The starting design is a 124-residue nanobody set against a DUF3006 family protein from Oscillospiraceae.

Target sequence: MFYSVDRIEGPLAVLQDDEGENRTVPLAELPEGLREGDVLCREGESWRPAPEERDRRRAELQALLDRLTGK

Starting nanobody: QVQLQESGGGLVQPGGSLRLSCAASGFTSSNLIYSWVRQAPEKGLEWVSTITGRDGSTYYKDSVKGRFTVSRDNAKNTLYLQMNSLKPEDAAQYYCARLDVKFISRSLTYTVLRGQGTQVTVSS

Folding the sequences together gives this model.
């Protein structure tokens, strides 16, 4: 299951799951260097970065932008 | 609840300038796309400019490139469109739009929020 970083509010990150539901997690429990738009997966009790899914999502977003802007 | 409110429209002579504002309420996210679109009488909606929420990349319709500048003030949650060297063909109702992009079961989906618009009139 993938979670995207929707926003970071001080010491807290708001994550969005595959069903569009939000949950708040302390930033200290997450990998270092996390930024909005990054993607995580849950392995047991651990959070792991999912850079391949992040990059795939970025490509889909860029495709949407290309359609909206006529590229 | 998110609302968009445009302001800054008005009457200007050809060659003049206007700065449109779009105030948003609610929270922001990394997957937002902000656009300005316009509609002249008896015409469909026309895309004018886009700025991305993540990295601030900007995009412009060719006919406004070099004359219009889109920008954001994240602290004020406000989108701007600086319009210089205005021409009669720029006269229209201008709307700001926000696309809230989400990935549901890994599929890209989005919803569109649009304000009520602000009128730009260019006359000699």
């Amino acid at each position: 299951m993938f979670y995207s970083v929707d926003r970071i509010e001080g010491p807290l990150a708001v994550l969005q799951d595959d069903e569009g539901e939000n949950r708040t997690v302390p930033l200290a429990e997450l990998p270092e260097g996390l930024r909005e738009g990054d993607v995580l997966c849950r392995e047991g009790e651990s959070w792991r970065p999912a850079p391949e899914e992040r990059d795939r999502r970025r490509a889909e977003l860029q495709a949407l932008l290309d359609r909206l802007t006529g590229k | 609840q998110v609302q968009l409110q445009e302001s800054g429209g008005g009457l200007v002579q050809p060659g003049g300038s206007l700065r449109l504002s779009c105030a948003a309420s609610g929270f922001t996210s990394s997957n937002l796309i902000y656009s300005w679109v316009r509609q002249a009488p008896e015409k469909g909606l026309e895309w004018v400019s886009t700025i991305t929420g993540r990295d601030g990349s900007t995009y412009y319709k060719d006919s406004v490139k070099g004359r219009f500048t889109v920008s954001r003030d994240n602290a004020k949650n406000t989108l701007y469109l600086q319009m210089n060297s205005l021409k009669p063909e720029d006269a229209a109702q201008y709307y700001c739009a926000r696309l809230d992009v989400k990935f549901i079961s890994r599929s890209l989906t989005y919803t569109v929020l649009r304000g009520q618009g602000t009128q730009v009139t260019v006359s000699s």

Numbering runs sequentially along each chain, without an antibody scheme. The binder's Ile33, Thr52, Leu99, Val101, Leu108 and Tyr110 cover a helical stripe formed by target Leu61, Leu64, Leu65 and Leu68. CDR3 also reaches target Gln16, Asp18 and Glu19, while CDR1 lies against target Arg7. Every structure here is computed, and every binding outcome is inferred from those models rather than measured.

Each variant makes replacements in the incumbent, the best design so far.

## Variant 1

What do F103T and I104Y in CDR3 do to the starting design?

Prediction: The variant is predicted to bind far worse. Phe103 rests against target Arg57 and Glu60, and Ile104 against target Glu19; once both are replaced, the binder cannot be placed reliably. Shrinking one side chain while enlarging its neighbour may spoil the loop's fit.

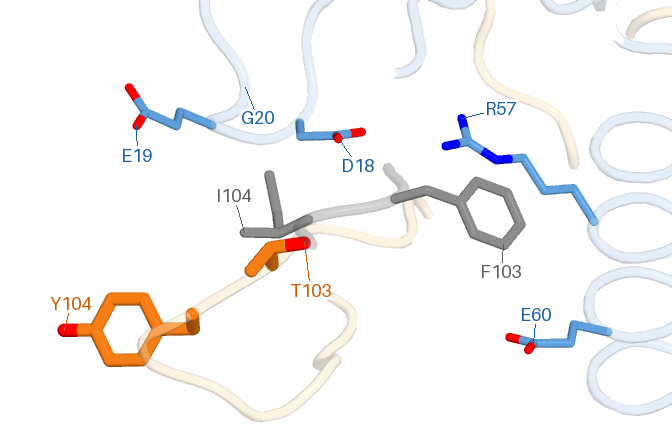
F103T and I104Y overlaid on the earlier pose, with old side chains gray, new ones orange, and target residues including Glu19, Arg57 and Glu60 blue. The close-ups each come from a single predicted structure, whose polar contacts are dashed; the discussion ignores those that don't recur across predictions.

## Variant 2

How does CDR3 respond to L108V and Y110H?

Prediction: Binding is predicted to be far worse, with no dependable pose. In the incumbent, Leu108 and Tyr110 both cover target Leu64, and Leu108 also meets target Glu60. A shorter valine and a more polar histidine probably cover this patch poorly.

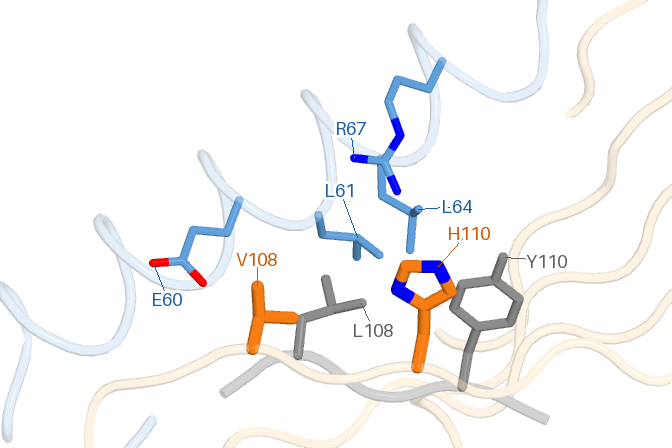
L108V and Y110H beside target Glu60, Leu61 and Leu64.

## Variant 3

What follows from N31T, R54Y, Y59H and F103Y, spread over all three CDRs?

Prediction: This combination is predicted to bind worse. Thr31 and Tyr103 gain hydrogen bonds to target Asp6 and the Arg57 backbone, Tyr54 meets target Arg58 and Leu61, and position 59 moves from target Thr69 to Leu65. Losses elsewhere, including binder Leu108's backbone hydrogen bond to target Glu60, may outweigh these gains.

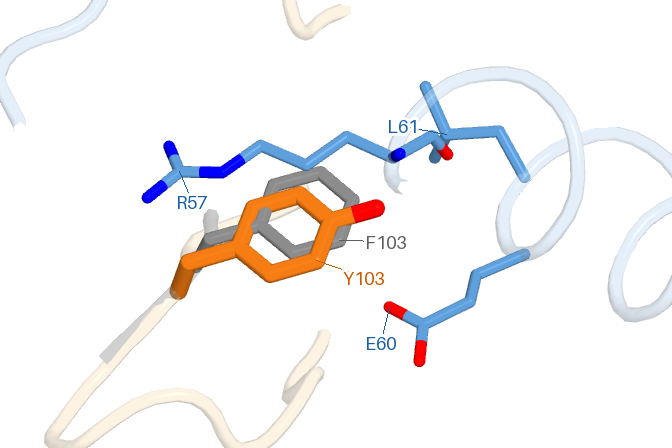
F103Y with target Arg57, Glu60 and Leu61.

## Variant 4

How do S30R in CDR1 and T50V in CDR2 fare?

Prediction: The pair is predicted to bind better, and both are carried forward. Where Ser30 only grazes the target, Arg30 forms a salt bridge with target Glu36, makes a backbone hydrogen bond to Asp6 and leans on Arg7 despite their shared charge. Val50 turns a glancing contact with target Thr69 into packing. Binder Arg54 also leaves target Arg58 for Asp6 and Glu36. Any of these changes could contribute.

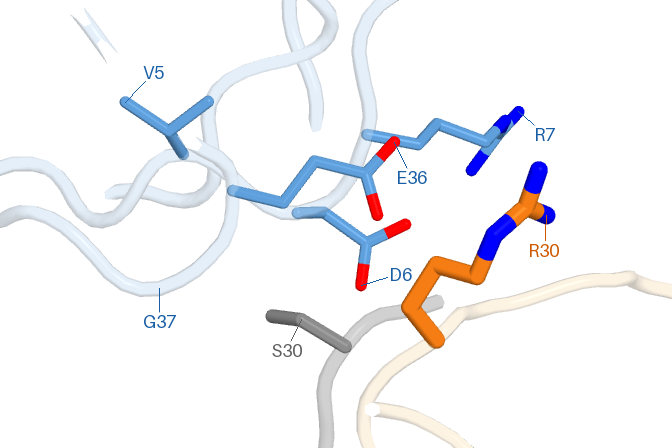
S30R among target Asp6, Arg7 and Glu36.

## Variant 5

What happens with T52Y in CDR2 and R106G in CDR3?

Prediction: The design is predicted to bind better and becomes the incumbent. Tyr52 lies on target Leu61, whereas Thr52 meets Leu65. Gly106 gives up packing on target Phe2 and a salt bridge with Glu53, but keeps the backbone hydrogen bond to target Arg56. The gain may come from aromatic packing, from removing a positive charge beside Arg56, or from both.

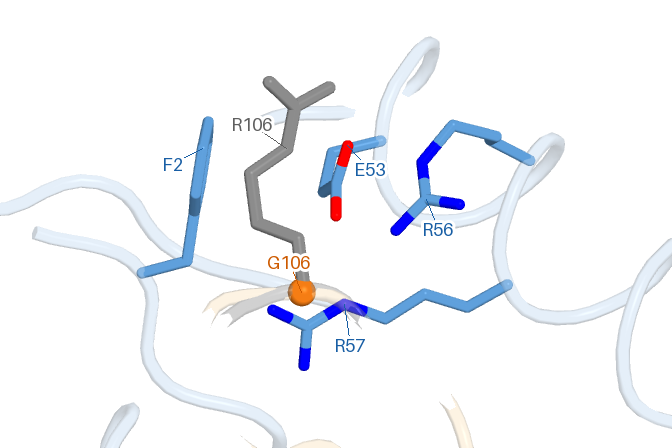
R106G near target Phe2, Glu53 and Arg56.

## Variant 6

Where do I33Y in CDR1 and F103L in CDR3 lead?

Prediction: They lead to far worse predicted binding and no reliable placement. Ile33 nestles among target Leu64, Leu65 and Leu68, where tyrosine may be too bulky. Removing the binder's Phe103 ring from target Arg57 and Glu60 could also matter.

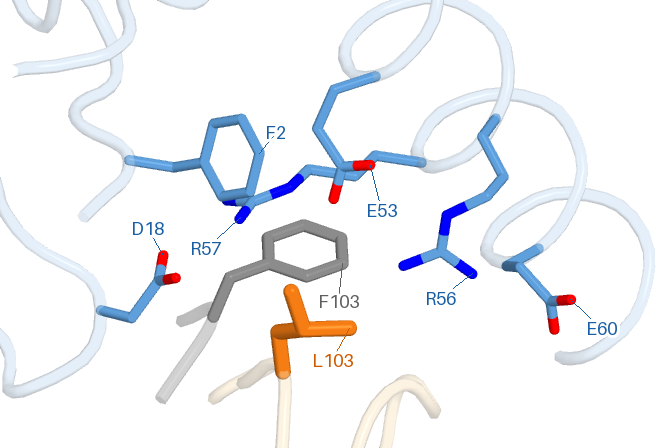
F103L with target Arg56, Arg57 and Glu60.

## Variant 7

What is the effect of Y52T in CDR2 with K102Y in CDR3?

Prediction: This variant is predicted to bind worse. Position 52 slips from target Leu61 back to Leu65. Tyr102 still touches target Gln16 but lacks lysine's hydrogen bond to the target's Gly20 backbone. Either change could account for the decline.

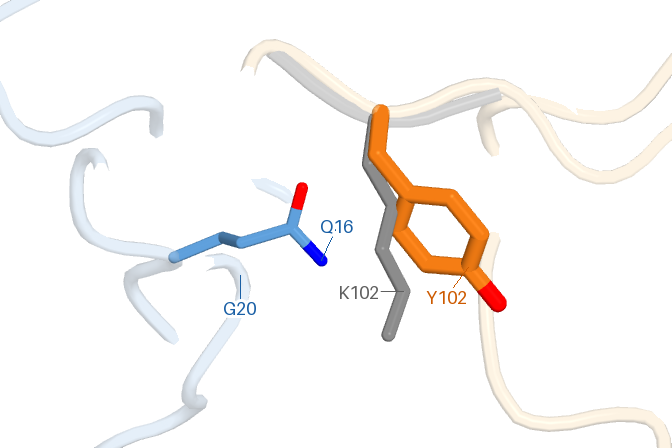
K102Y beside target Gln16 and Gly20.

## Variant 8

What if Y52T and K102Y are joined by R30S in CDR1 and S105D in CDR3?

Prediction: The result is predicted to bind far worse than the incumbent. Ser30 lacks the salt bridge to target Glu36, Tyr102 only brushes target Gln16, and binder positions 52 and 108 both leave target Leu61. Asp105 keeps the backbone pairing with target Asp18, though its charge may be unwelcome beside that acidic loop.

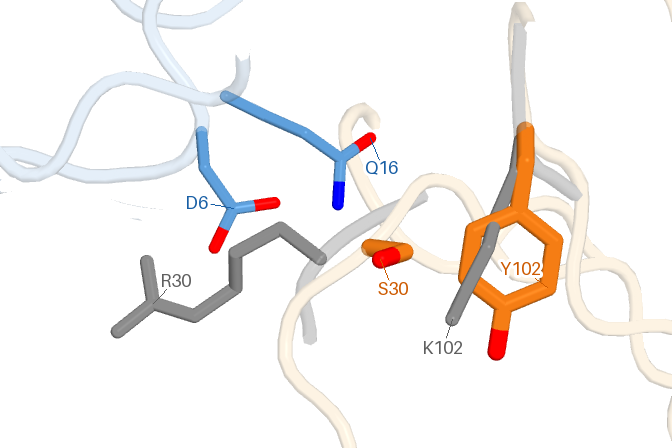
R30S and K102Y near target Asp6 and Gln16, with the old binder overlaid on the new pose.

## Variant 9

How do T28R in CDR1 and R54Y in CDR2 affect binding?

Prediction: It is predicted to be far worse. Arg28 loses threonine's hydrogen bond to target Arg7. Tyr54 still touches target Glu36 but gives up arginine's salt bridge and hydrogen bond with target Asp6. A neutral ring is probably a poor match for this acidic patch.

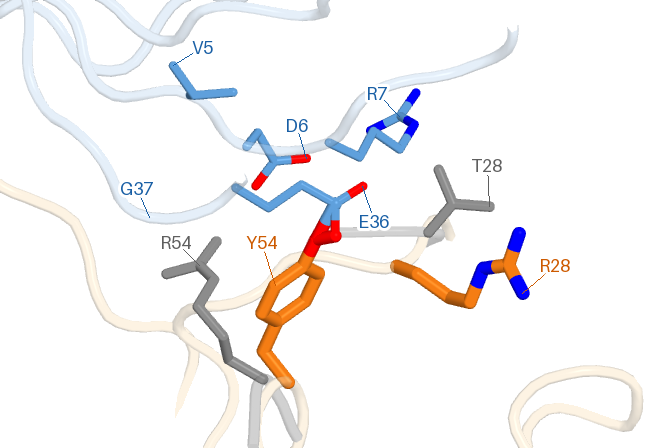
R54Y and T28R around target Asp6, Arg7 and Glu36.

## Variant 10

What comes of R54K in CDR2 and G106A in CDR3?

Prediction: The design is predicted to bind far worse. Lys54 keeps the hydrogen bond to the target's Asp6 backbone but loses the salt bridge and the packing on target Glu36 and Gly37. Ala106 retains its bond to target Arg56, while binder Lys102 releases target Gly20. Charge alone may not substitute for arginine's broad, flat tip, although alanine could also disturb CDR3.

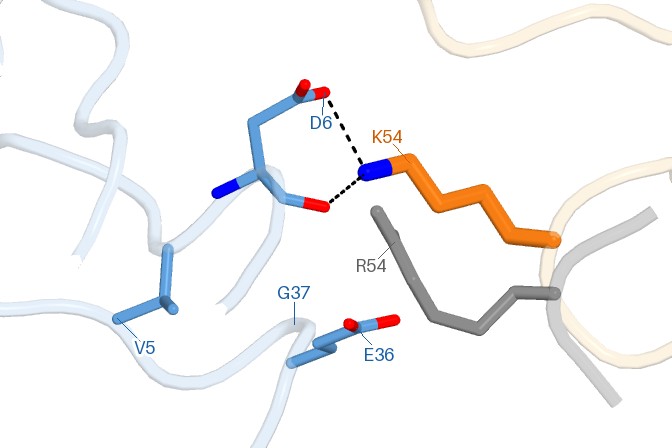
R54K with target Asp6, Glu36 and Gly37.

## Variant 11

How does the incumbent take T28I in CDR1 and G106R in CDR3?

Prediction: With these it is predicted to bind worse. Ile28 has no hydroxyl and bonds to target Arg7 through the backbone instead. Arg106 regains target Phe2 and the Glu53 salt bridge, but again sits close to target Arg56, where repulsion may offset those contacts.

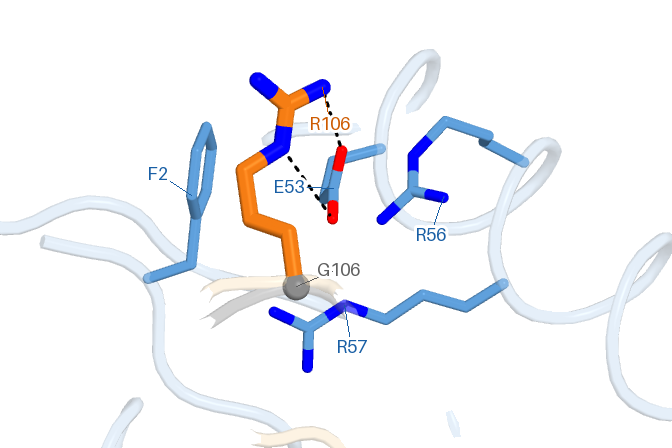
G106R among target Phe2, Glu53 and Arg56.

## Variant 12

What do T28D, R30S, S57T and V112E do together?

Prediction: The variant is predicted to bind better, and all four enter the incumbent. In CDR1, Asp28 loses the hydrogen bond to target Arg7, while Ser30 trades the salt bridge with target Glu36 for an added hydrogen bond to the Asp6 backbone. Binder positions 57 in CDR2 and 112 in CDR3 make no lasting contact before or after. The contacts do not clearly explain the gain.

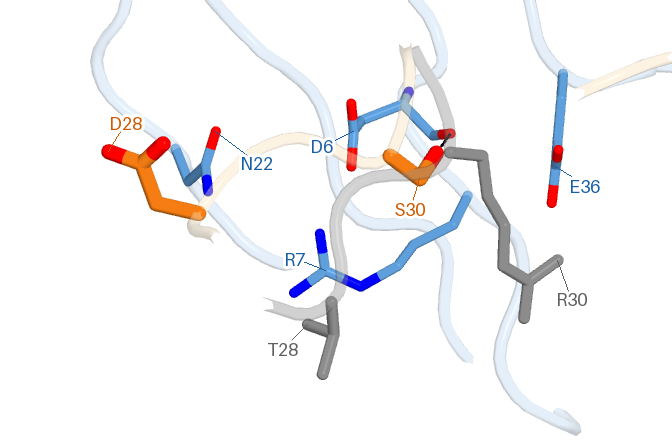
R30S and T28D near target Asp6, Arg7 and Glu36.

## Variant 13

What results from I33T in CDR1 with F103Y in CDR3?

Prediction: The binder is predicted to bind far worse, and its pose shifts. Ile33 spans the target's leucine stripe, but Thr33 has no stable hold on it. Tyr103 keeps target Arg57 but not Glu60, and binder Arg54 loses its salt bridge to target Asp6. Losing a hydrophobic anchor plausibly lets the binder slide.

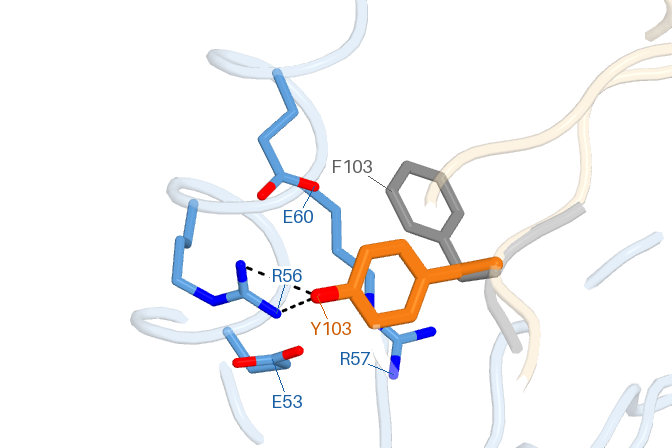
F103Y beside target Arg56, Arg57 and Glu60.

## Variant 14

How do S29D in CDR1 and S105G in CDR3 turn out?

Prediction: Predicted binding is worse. Ser29 hydrogen-bonds to target Asp6, whereas Asp29 confronts it with a like charge, a likely penalty. Gly105 preserves the backbone pairing with target Asp18, though it may loosen the loop.

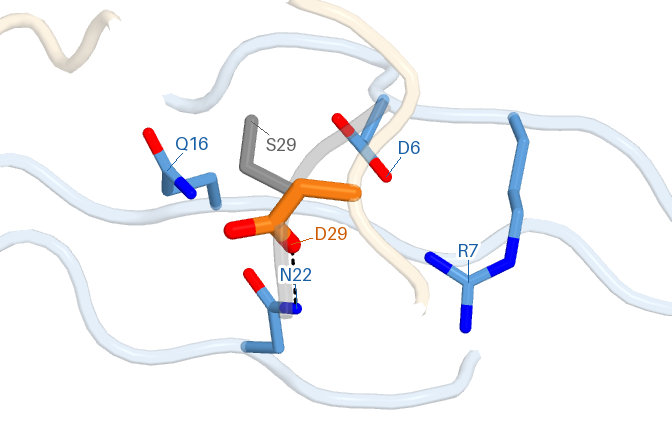
S29D with target Asp6, Arg7 and Gln16.

## Variant 15

What happens when D28T, V50T, K102R and G106R are combined across the CDRs?

Prediction: The combination is predicted to bind far worse, and no trustworthy pose emerges. In the incumbent, Asp28 only skims the target, while Val50, Lys102 and Gly106 engage target Thr69, Gly20 and Arg56 respectively. Without new contacts to compare, the cause stays unresolved.

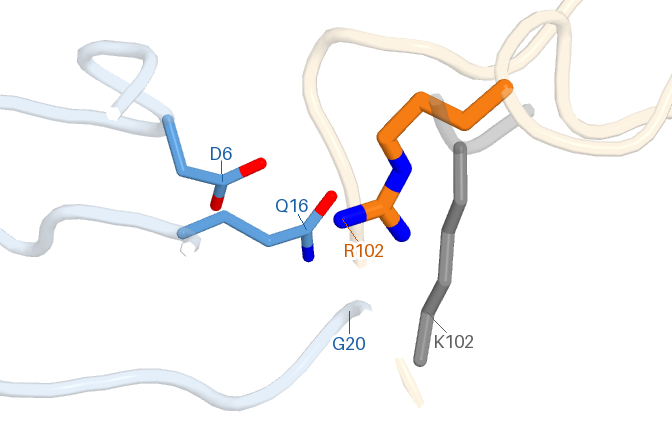
K102R overlaid on the earlier pose, near target Asp6, Gln16 and Gly20.

## Variant 16

What do R54Y in CDR2 and V101Y in CDR3 bring?

Prediction: They bring far worse predicted binding. Tyr54 hydrogen-bonds to the target's Glu36 backbone but abandons target Asp6. Tyr101 touches target Leu61 as valine does, while binder Tyr52 moves from that leucine to Leu65. Both the missing salt bridge and crowding are plausible causes.

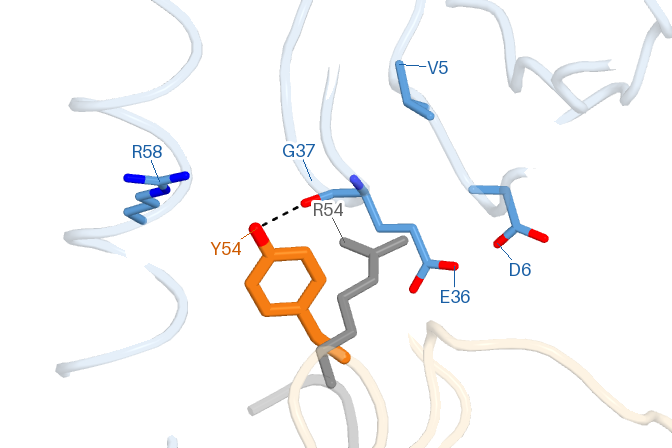
R54Y among target Asp6, Glu36 and Gly37.

## Variant 17

How does R54E in CDR2 fare alongside L99I in CDR3?

Prediction: This pair is predicted to bind far worse. Glu54 loses the bonds to target Asp6 and puts a negative charge beside target Glu36. Ile99 maintains contact with target Leu68, so the charge reversal is the likelier cause, though it is not tested alone.

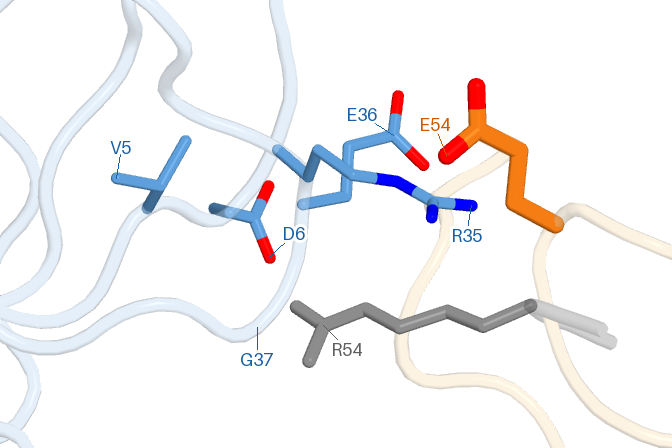
R54E near target Asp6, Glu36 and Gly37.

## Variant 18

What follows L99V and L108S in CDR3?

Prediction: The design is predicted to bind far worse. Position 99 switches from target Leu68 to Leu64. Ser108 hydrogen-bonds to target Glu60 but loses leucine's packing on Glu60, Leu61 and Leu64, and binder Lys102 lets go of target Gln16 and Gly20. The smaller side chains probably leave the helix poorly covered.

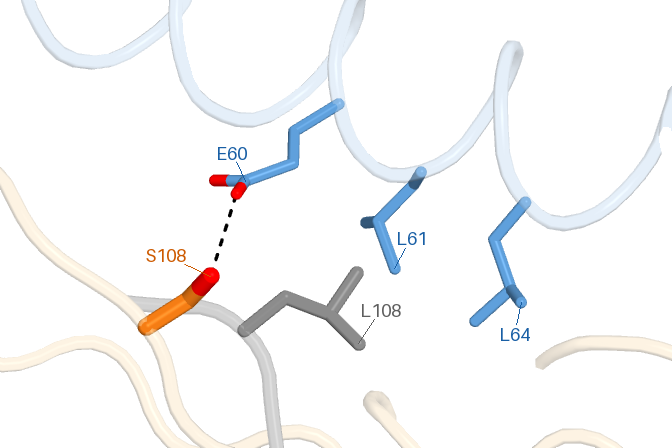
L108S beside target Glu60, Leu61 and Leu64.

## Variant 19

What is the outcome of F103Y and S105R in CDR3?

Prediction: The variant is predicted to bind about as well as the incumbent, which stays. Tyr103 exchanges packing on target Glu60 for a hydrogen bond to the Arg57 backbone. Arg105 keeps the pairing with target Asp18 and adds a salt bridge to Glu19. These effects may be small or may cancel.

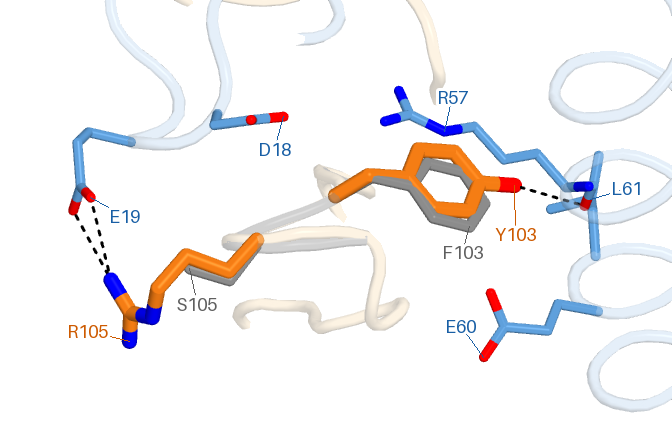
F103Y and S105R with target Asp18, Glu19, Arg57 and Glu60.

## The final design

The best design is variant 12, which is predicted to bind far better than the start and has a confidently modelled interface. It carries T28D, T50V, T52Y, S57T, R106G and V112E, with position 30 back to serine.

Final sequence: QVQLQESGGGLVQPGGSLRLSCAASGFDSSNLIYSWVRQAPEKGLEWVSVIYGRDGTTYYKDSVKGRFTVSRDNAKNTLYLQMNSLKPEDAAQYYCARLDVKFISGSLTYTELRGQGTQVTVSS

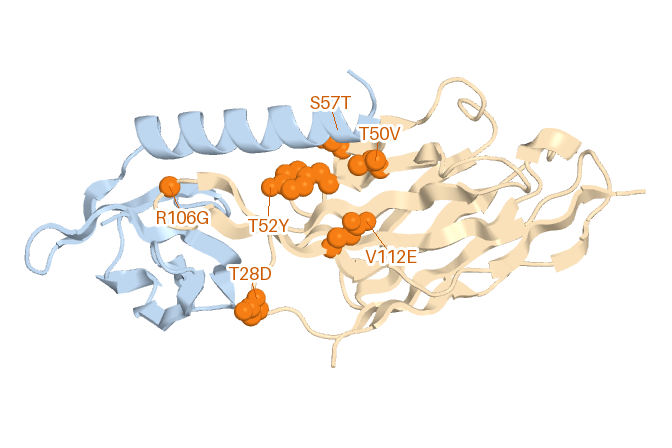
The final complex, with the target pale blue, the binder pale orange and side chains that differ from the start as orange spheres.

The predictions favor hydrophobic cover along the target helix from Leu61 to Thr69, supplied by binder Ile33, Trp47, Val50, Tyr52, Tyr59, Leu99, Val101, Leu108 and Tyr110. At the target's acidic Asp6 and Glu36, they favor arginine at binder position 54, with Ser29 and Ser30 adding hydrogen bonds to Asp6. In CDR3, they favor Lys102 reaching the target's Gly20 backbone, an aromatic ring at 103 against target Arg57, and glycine at 106 beside target Arg56. Binder position 105 pairs with target Asp18 through its backbone with every side chain tried.

Because replacements always come in groups, individual preferences remain inferences. Still, the predictions argue against replacing binder Arg54, even with lysine, resizing Ile33 or shrinking Leu108. They also discourage placing like charges beside target Asp6, Glu36 or Arg56.